# Side-chain requirements of a nanobody interface with phosphocarrier protein NPr

A helical surface that mixes hydrocarbon with charge poses a chemical problem: a binder must cover the nonpolar side chains without stripping nearby charges of water and leaving them unpaired. The site studied here, on the phosphocarrier protein NPr from Enterobacterales, was of this kind. All structures and binding outcomes were estimated computationally, and none was measured.

Target sequence: MIKETLTLNNKTGLHARPASAIAKIVGKCQSKVEFISRDKVIKGKSVIGLMTAGITGGAKVEVICEGTDEEAVFLEIKALFNAGFGEE

Starting nanobody (VHH): EVQLVESGGGLVQAGGSLRLSCAASGSIFSSFFARWYRQAPGKQRELVASILDTGITVYVDSVKGRFTISRDNAENTLYLQMNSLKPEDTAVYYCWDLLLFFPFEDYWGQGTQVTVSS

Backbone model:
Amino acid sequence: MIKETLTLNNKTGLHARPASAIAKIVGKCQSKVEFISRDKVIKGKSVIGLMTAGITGGAKVEVICEGTDEEAVFLEIKALFNAGFGEE
Amino acid sequence: EVQLVESGGGLVQAGGSLRLSCAASGSIFSSFFARWYRQAPGKQRELVASILDTGITVYVDSVKGRFTISRDNAENTLYLQMNSLKPEDTAVYYCWDLLLFFPFEDYWGQGTQVTVSS
Repeated sequence: MIKETLTLNNKTGLHARPASAIAKIVGKCQSKVEFISRDKVIKGKSVIGLMTAGITGGAKVEVICEGTDEEAVFLEIKALFNAGFGEE
Repeated sequence: EVQLVESGGGLVQAGGSLRLSCAASGSIFSSFFARWYRQAPGKQRELVASILDTGITVYVDSVKGRFTISRDNAENTLYLQMNSLKPEDTAVYYCWDLLLFFPFEDYWGQGTQVTVSS
């Protein structure tokens, strides 16, 4: 199990485009992936859940990954957060 | 449009080696990351390895120390070097890439068969 806090490095937050990217990554992995923001647990393959979590640009979000591919999934999500999903 | 074509599969004896290639049109292997997957008969497609734009590589435990993922940005090609092959590595191998441009789509190749005989 990996449990780490990431910072979302974009101005626009976790809107439909970043949420869809996360859901595609998570949906093609065997690991269970969850995000925690302000005491809410969000399933990583839920586009609607991610969008409605109120995660704004610069937010710190806890990511929990557990499964046989947990390290790959976590590092990919971390890379996207650090790059701001290619957004300002 | 992005197209992925895997090649390099074949029949090999246990203990042998193969190098898989995934050629891409467009620019996908210069983005964030790419993956190799495999699917054995009757099983779900499973992740094998991932390589990030930073050069960091990640492997599932069953292939660590035997497989090496790499890419050549100049040739826009993803590779999987498979050494010390075992019969349980028998599967169709797929490359996968996620582009974060428009449209926001992920892409699969058609797959290449790897068969490891004892």

Residues were numbered sequentially along each chain, not by an antibody scheme. In each round, substitutions were made in the nanobody and compared with the best design so far, called the reference.

## CDR contacts across the target helices

Round 1 changed F to E at position 33 and L to F at position 98. F33 had packed against target I25, E76 and L80, and L98 against target I25. The pair appeared to impair predicted binding severely. No reliable pose emerged; a carboxylate beside target E76 could have been repelled, although crowding at 98 was also possible.

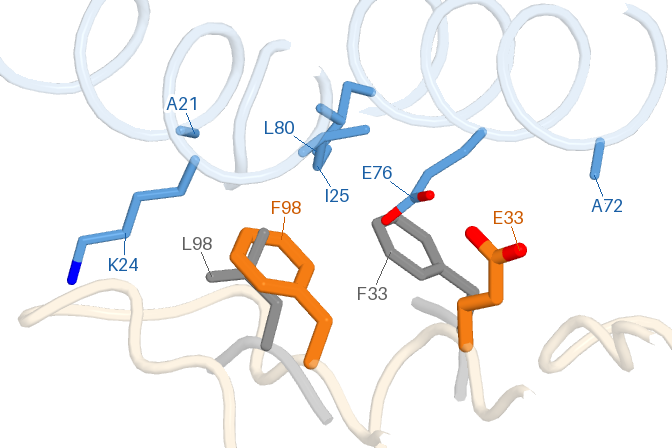
Substitutions F33E and L98F near target I25, E76 and L80, with old side chains gray, new ones orange and target residues blue. In every panel, a dashed line is a polar contact in that particular model; the text goes by what most predictions agree on, which may be fewer bonds.

Round 2 changed F to Y at position 33 and F to I at position 104, which had touched target R17, S20 and A21. This left the nanobody a weaker predicted binder. Y33 kept the phenylalanine's contacts and added hydrogen bonds to target E76, while I104 touched target R17 and K24. The new bonds may not have repaid the cost of burying a hydroxyl or losing the ring at 104.

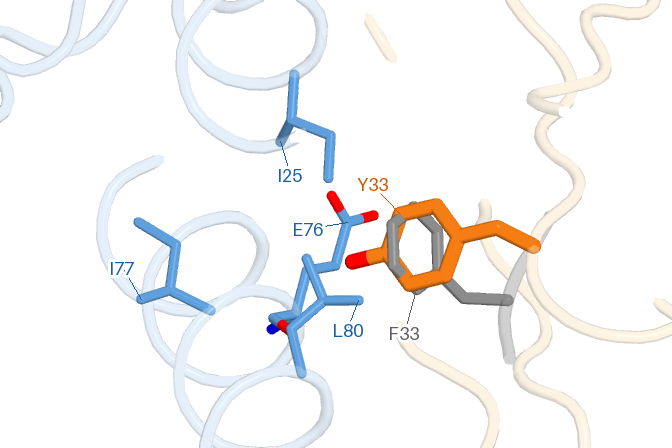
Substitution F33Y beside target I25, E76, I77 and L80.

Round 3 changed V to A at position 58, which had packed on target E71 and A72, and F to A at position 102, which had no stable contact. The modeled mutant looked like an improvement and became the reference. A58 retained both contacts, and framework V60 reached target D69. Less bulk may have allowed closer seating, but the contributions were not separated.

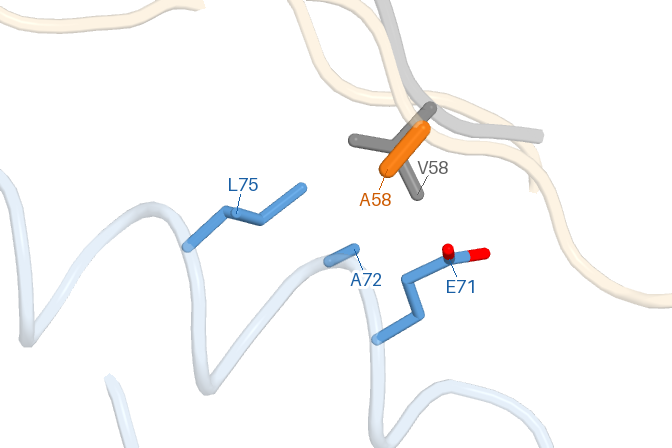
Substitution V58A beside target E71, A72 and L75.

Round 4 changed F to L at positions 32 and 33. F32 had covered target L80 and A83, and F33 target I25, E76 and L80. The complex was predicted to form more readily, and both leucines were carried forward. L32 kept target L80, and L33 kept target I25 and E76. Binder R35, S50 and L52 gained packing on target I25, E76 and L80, respectively, suggesting that smaller nonpolar side chains let their neighbors settle in.

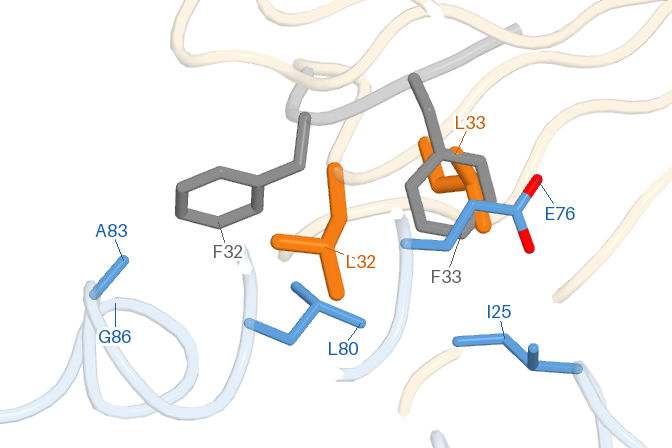
Substitutions F32L and F33L near target I25, E76, L80 and A83.

## CDR2 and its partners in the other loops

Round 5 changed I to E at position 56, L to G at 100 and F to T at 104. I56 had packed on target A79, L100 had grazed target R17, and F104 had lain against target R17 and A21. The modeled combination appeared to impair binding greatly. E56 only brushed target A79, G100 and T104 made no stable contacts, and binder D106 lost its salt bridge to target K24. Lost nonpolar surface and a looser CDR3 were plausible causes.

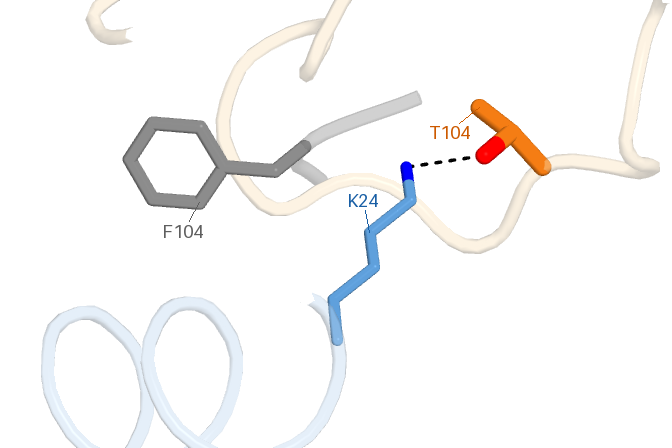
Substitution F104T near target K24, with the old binder superposed on the new pose.

Round 6 changed R to K at position 35, L to F at 52 and I to L at 56. R35 had formed a salt bridge with target E76, packed on target I25 and hydrogen-bonded to the backbone of target I25 and K28. L52 had touched target E76, A79 and L80, and I56 target A79. The result was a much weaker predicted binder, without a dependable pose. Lysine kept the charge but probably could not span as many partners as arginine's guanidinium group.

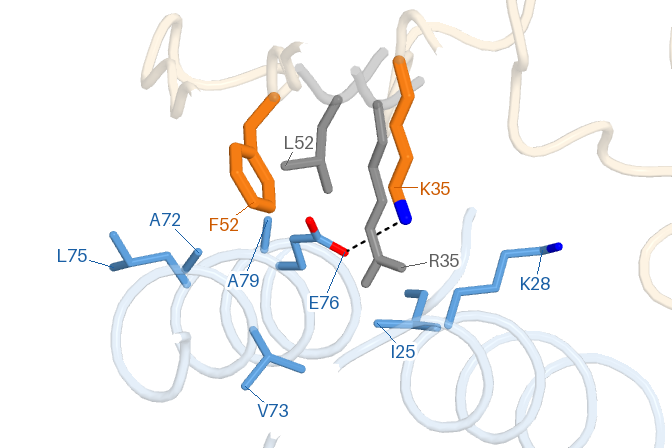
Substitutions R35K and L52F near target I25, K28, E76 and A79.

Round 7 changed only L to F at position 52 and I to L at 56, the two residues resting on target A79. In the model, this looked like a large step backward. F52 kept the leucine's partners, L56 scarcely reached target A79, and binder F104 and W108 lost packing on target R17 and K28, perhaps because the binder tilted. A pose did survive, implicating the lysine at 35 in its loss in round 6.

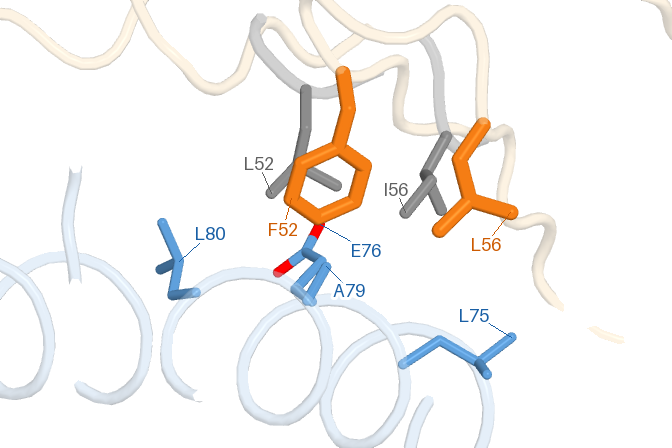
Substitutions L52F and I56L beside target L75, E76, A79 and L80.

Round 8 changed I to V at position 56, next to target A79, and L to F at 98, which had packed on target A21, K24 and I25. The complex was expected to form far less readily. V56 lost stable contact. F98 retained its partners, but the packing gained by binder R35, S50 and L52 in round 4 disappeared, as though the ring had propped the surfaces apart.

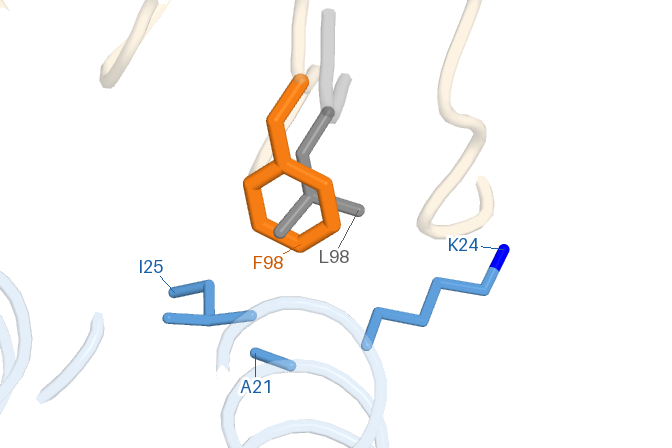
Substitution L98F beside target A21, K24 and I25.

## The nonpolar patch around target I25 and L80

Round 9 changed L to H at position 33, S to A at 50 and L to F at 98. L33 had touched target I25 and E76, S50 had hydrogen-bonded to target E76, and L98 had covered target A21, K24 and I25. Together they appeared to impair predicted binding sharply. The pose shifted, H33 missed target I25, A50 lacked the hydrogen bond, and F98 extended to target L80. Any of the three could have disturbed the fit.

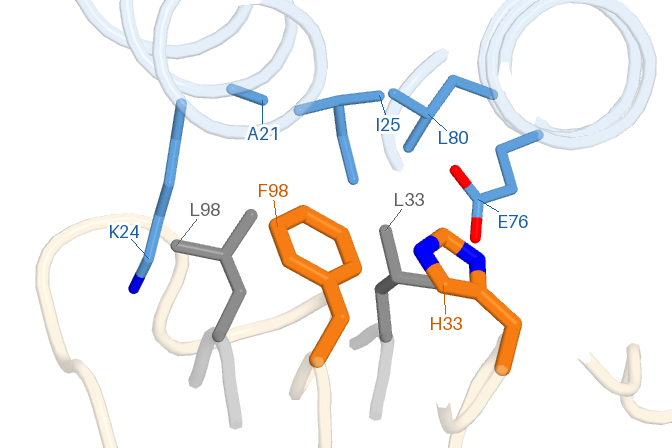
Substitutions L33H and L98F near target A21, K24, I25, E76 and L80.

Round 10 changed L to K at position 33, which had contacted target I25 and E76, and W to M at 96, which had packed on target K28. This left a far weaker predicted binder. The pose moved, and M96 still touched target K28, but K33 merely skimmed target E76 and L80 and formed no salt bridge. Position 33 seemed to need nonpolar packing more than a complementary charge, although the lost indole may also have mattered.

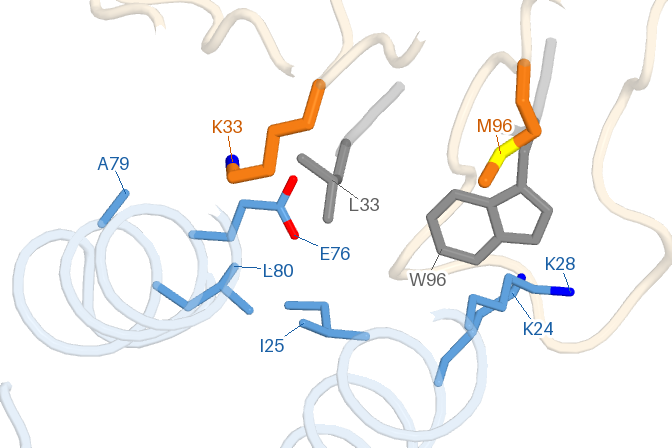
Substitutions L33K and W96M near target I25, K28, E76 and L80.

Round 11 changed L to V at position 32, which had packed on target L80, and T to S at 54, which had grazed target A83. The modeled mutant looked about equal to the reference, which was retained. V32 made only marginal contact with target L80, and S54 had no stable partner. New CDR3 contacts, including a backbone hydrogen bond from binder F101 to target R17, may have offset the losses.

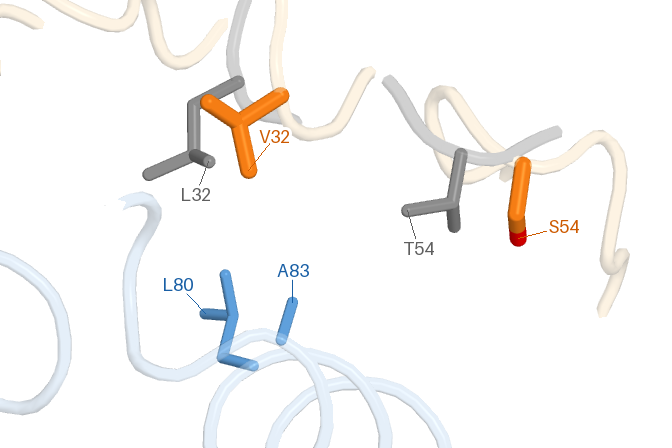
Substitutions L32V and T54S near target L80 and A83.

Round 12 changed L to V at position 33, L to D at 98 and L to F at 100. L33 had touched target I25 and E76, L98 target A21, K24 and I25, and L100, faintly, target R17. The complex was predicted to form less readily. In a shifted pose, V33 kept only target I25, D98 made just a backbone hydrogen bond to target K24, and F100 had no stable contact. Reduced cover of the nonpolar patch was a likely cause.

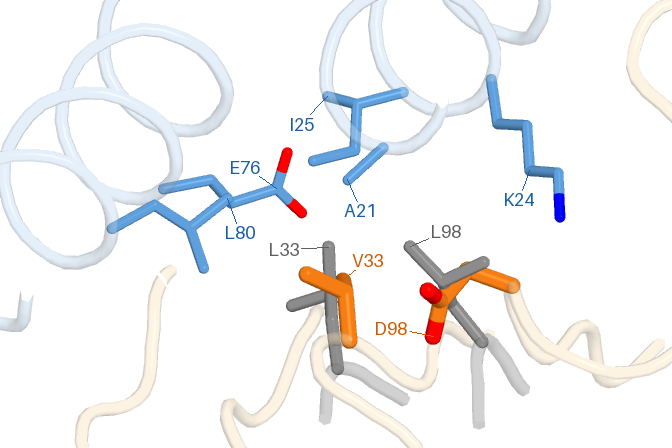
Substitutions L33V and L98D near target A21, K24, I25 and E76.

## The charged side chains and their neighbors

Round 13 changed R to Y at position 35, W to Y at 96 and D to E at 106. R35 had linked target I25, K28 and E76, W96 had packed on target K28, and D106 had paired with target K24 and K28. The set appeared to impair modeled binding drastically, and no credible pose was found. Tyrosine could not supply the salt bridge to target E76, which was one possible cause.

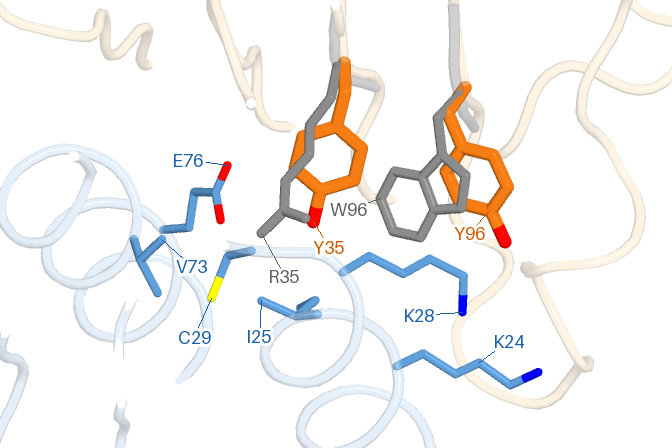
Substitutions R35Y and W96Y near target K24, I25, K28 and E76, with the variant superposed on the reference pose.

Round 14 changed R to K at position 35, L to S at 52 and Y to F at 59. Besides the R35 network, these involved L52's packing on target E76, A79 and L80 and Y59's slight contact with target A72. The product was a much weaker predicted binder. The pose was again uncertain, consistent with a need for arginine, though serine also removed nonpolar bulk.

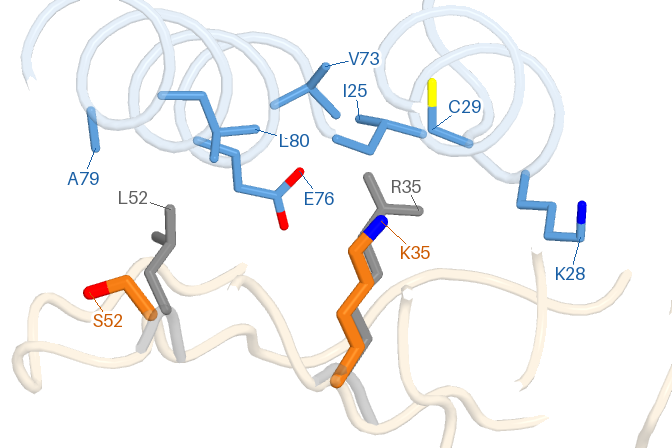
Substitutions R35K and L52S near target I25, K28, E76, A79 and L80, with the variant superposed on the reference pose.

Round 15 changed L to I at position 32, on target L80, and L to H at 33, on target I25 and E76. The prediction looked like a major step backward. I32 hardly reached target L80, H33 kept both partners, and binder F104 and D106 lost contacts with target R17 and K24. Because valine at 32 had been tolerated in round 11, the polar imidazole was the likelier cause, though the contacts did not settle this.

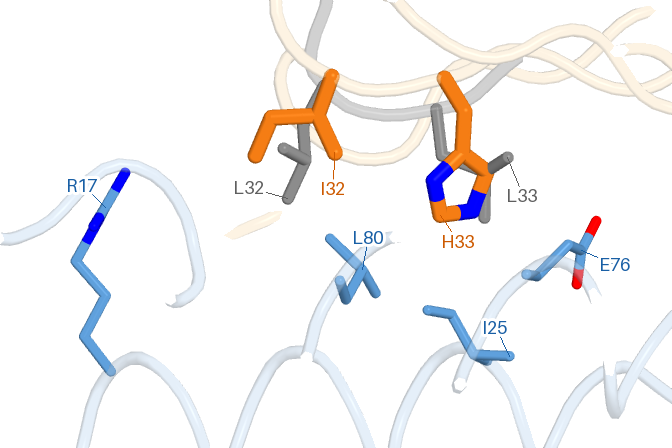
Substitutions L32I and L33H near target R17, I25, E76 and L80.

## CDR3 and the adjoining core

Round 16 changed L to P at position 100, P to L at 103 and E to D at 105. L100 had grazed target R17, and the others had no stable contacts. The complex was expected to form more readily, and this variant became the reference. Binder P100, F101 and A102 made backbone hydrogen bonds to target R17. L103 packed on target A16 and R17 and made a backbone hydrogen bond to target S20, while D105 paired with target K24. Relocating the proline may have reshaped the loop, but no substitution was tested alone.

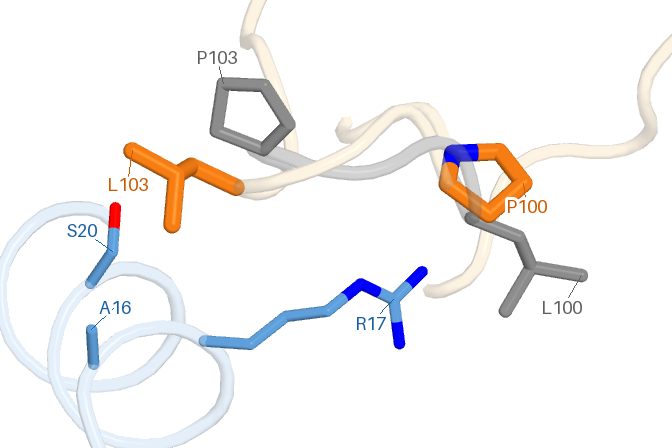
Substitutions L100P and P103L beside target A16, R17 and S20.

Round 17 changed R to M at position 35, W to L at 96 and F to Q at 101. R35 had bridged target I25, K28 and E76, W96 had packed on target I25 and K28, and F101 had made a backbone hydrogen bond to target R17. The modeled changes appeared to impair binding severely, leaving no trustworthy pose. Methionine offered length without charge or hydrogen-bond donors, and leucine probably covered less than tryptophan.

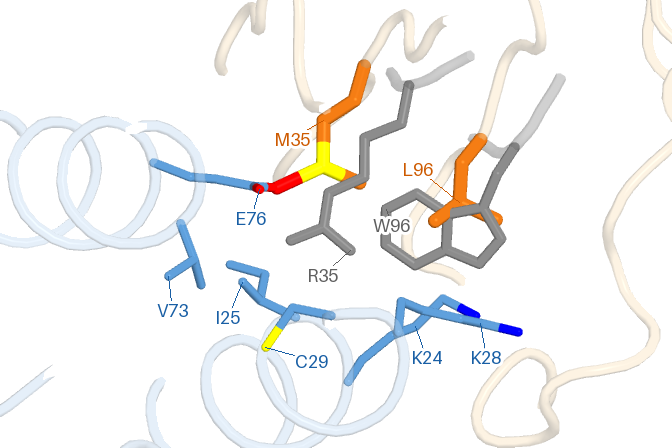
Substitutions R35M and W96L near target K24, I25, K28 and E76.

Round 18 changed L to K at position 33, R to Y at 35 and P to S at 100. L33 and R35 had both engaged target I25 and E76, and P100 had made a backbone hydrogen bond to target R17. This left a far weaker predicted binder with no reliable pose. The lysine evidently did not compensate for the missing arginine, and serine may have loosened CDR3.

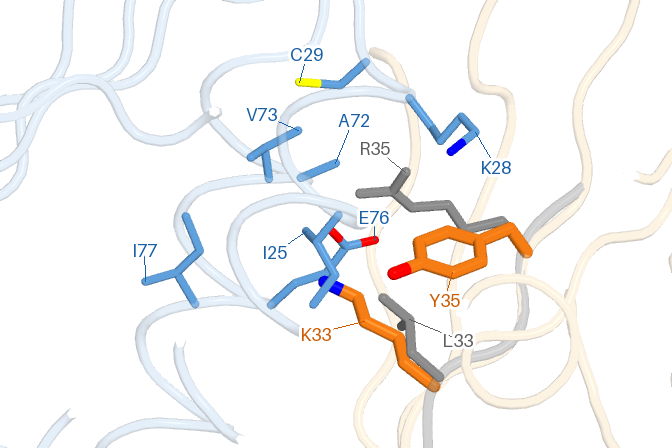
Substitutions L33K and R35Y near target I25, K28 and E76, with the variant superposed on the reference pose.

## The assembled interface

The best design came from round 16 and combined the substitutions of rounds 3, 4 and 16. Its interface was modeled with confidence, and its predicted binding was far better than that of the starting nanobody.

Final sequence: EVQLVESGGGLVQAGGSLRLSCAASGSIFSSLLARWYRQAPGKQRELVASILDTGITAYVDSVKGRFTISRDNAENTLYLQMNSLKPEDTAVYYCWDLLPFALFDDYWGQGTQVTVSS

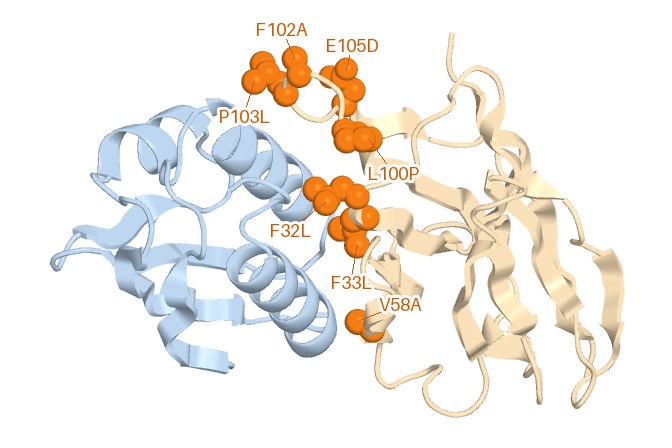
The final complex, with the target pale blue, the binder pale orange and side chains that differ from the start shown as orange spheres.

The predictions favored arginine at binder position 35, linking target E76 to the backbone of target I25 and K28. Every variant lacking it lost a reliable pose, although each carried other substitutions. Around it they favored leucines at 32, 33, 52 and 98 over the patch formed by target A21, I25, A79 and L80, with isoleucine at 56 and a small residue at 58. Binder S50 hydrogen-bonded to target E76, and W96 packed on target K28.

In CDR3, the predictions favored P100, A102, L103 and F104, in a loop that presented its backbone to target R17, followed by aspartates at 105 and 106 to pair with target K24 and K28. Since substitutions were tested in groups, these preferences were inferences. On that basis, the models argued against polar or charged side chains at 33 and 98, aromatic bulk at 52 and 98, smaller residues at 96 and 104, and any tested replacement of R35, even by lysine.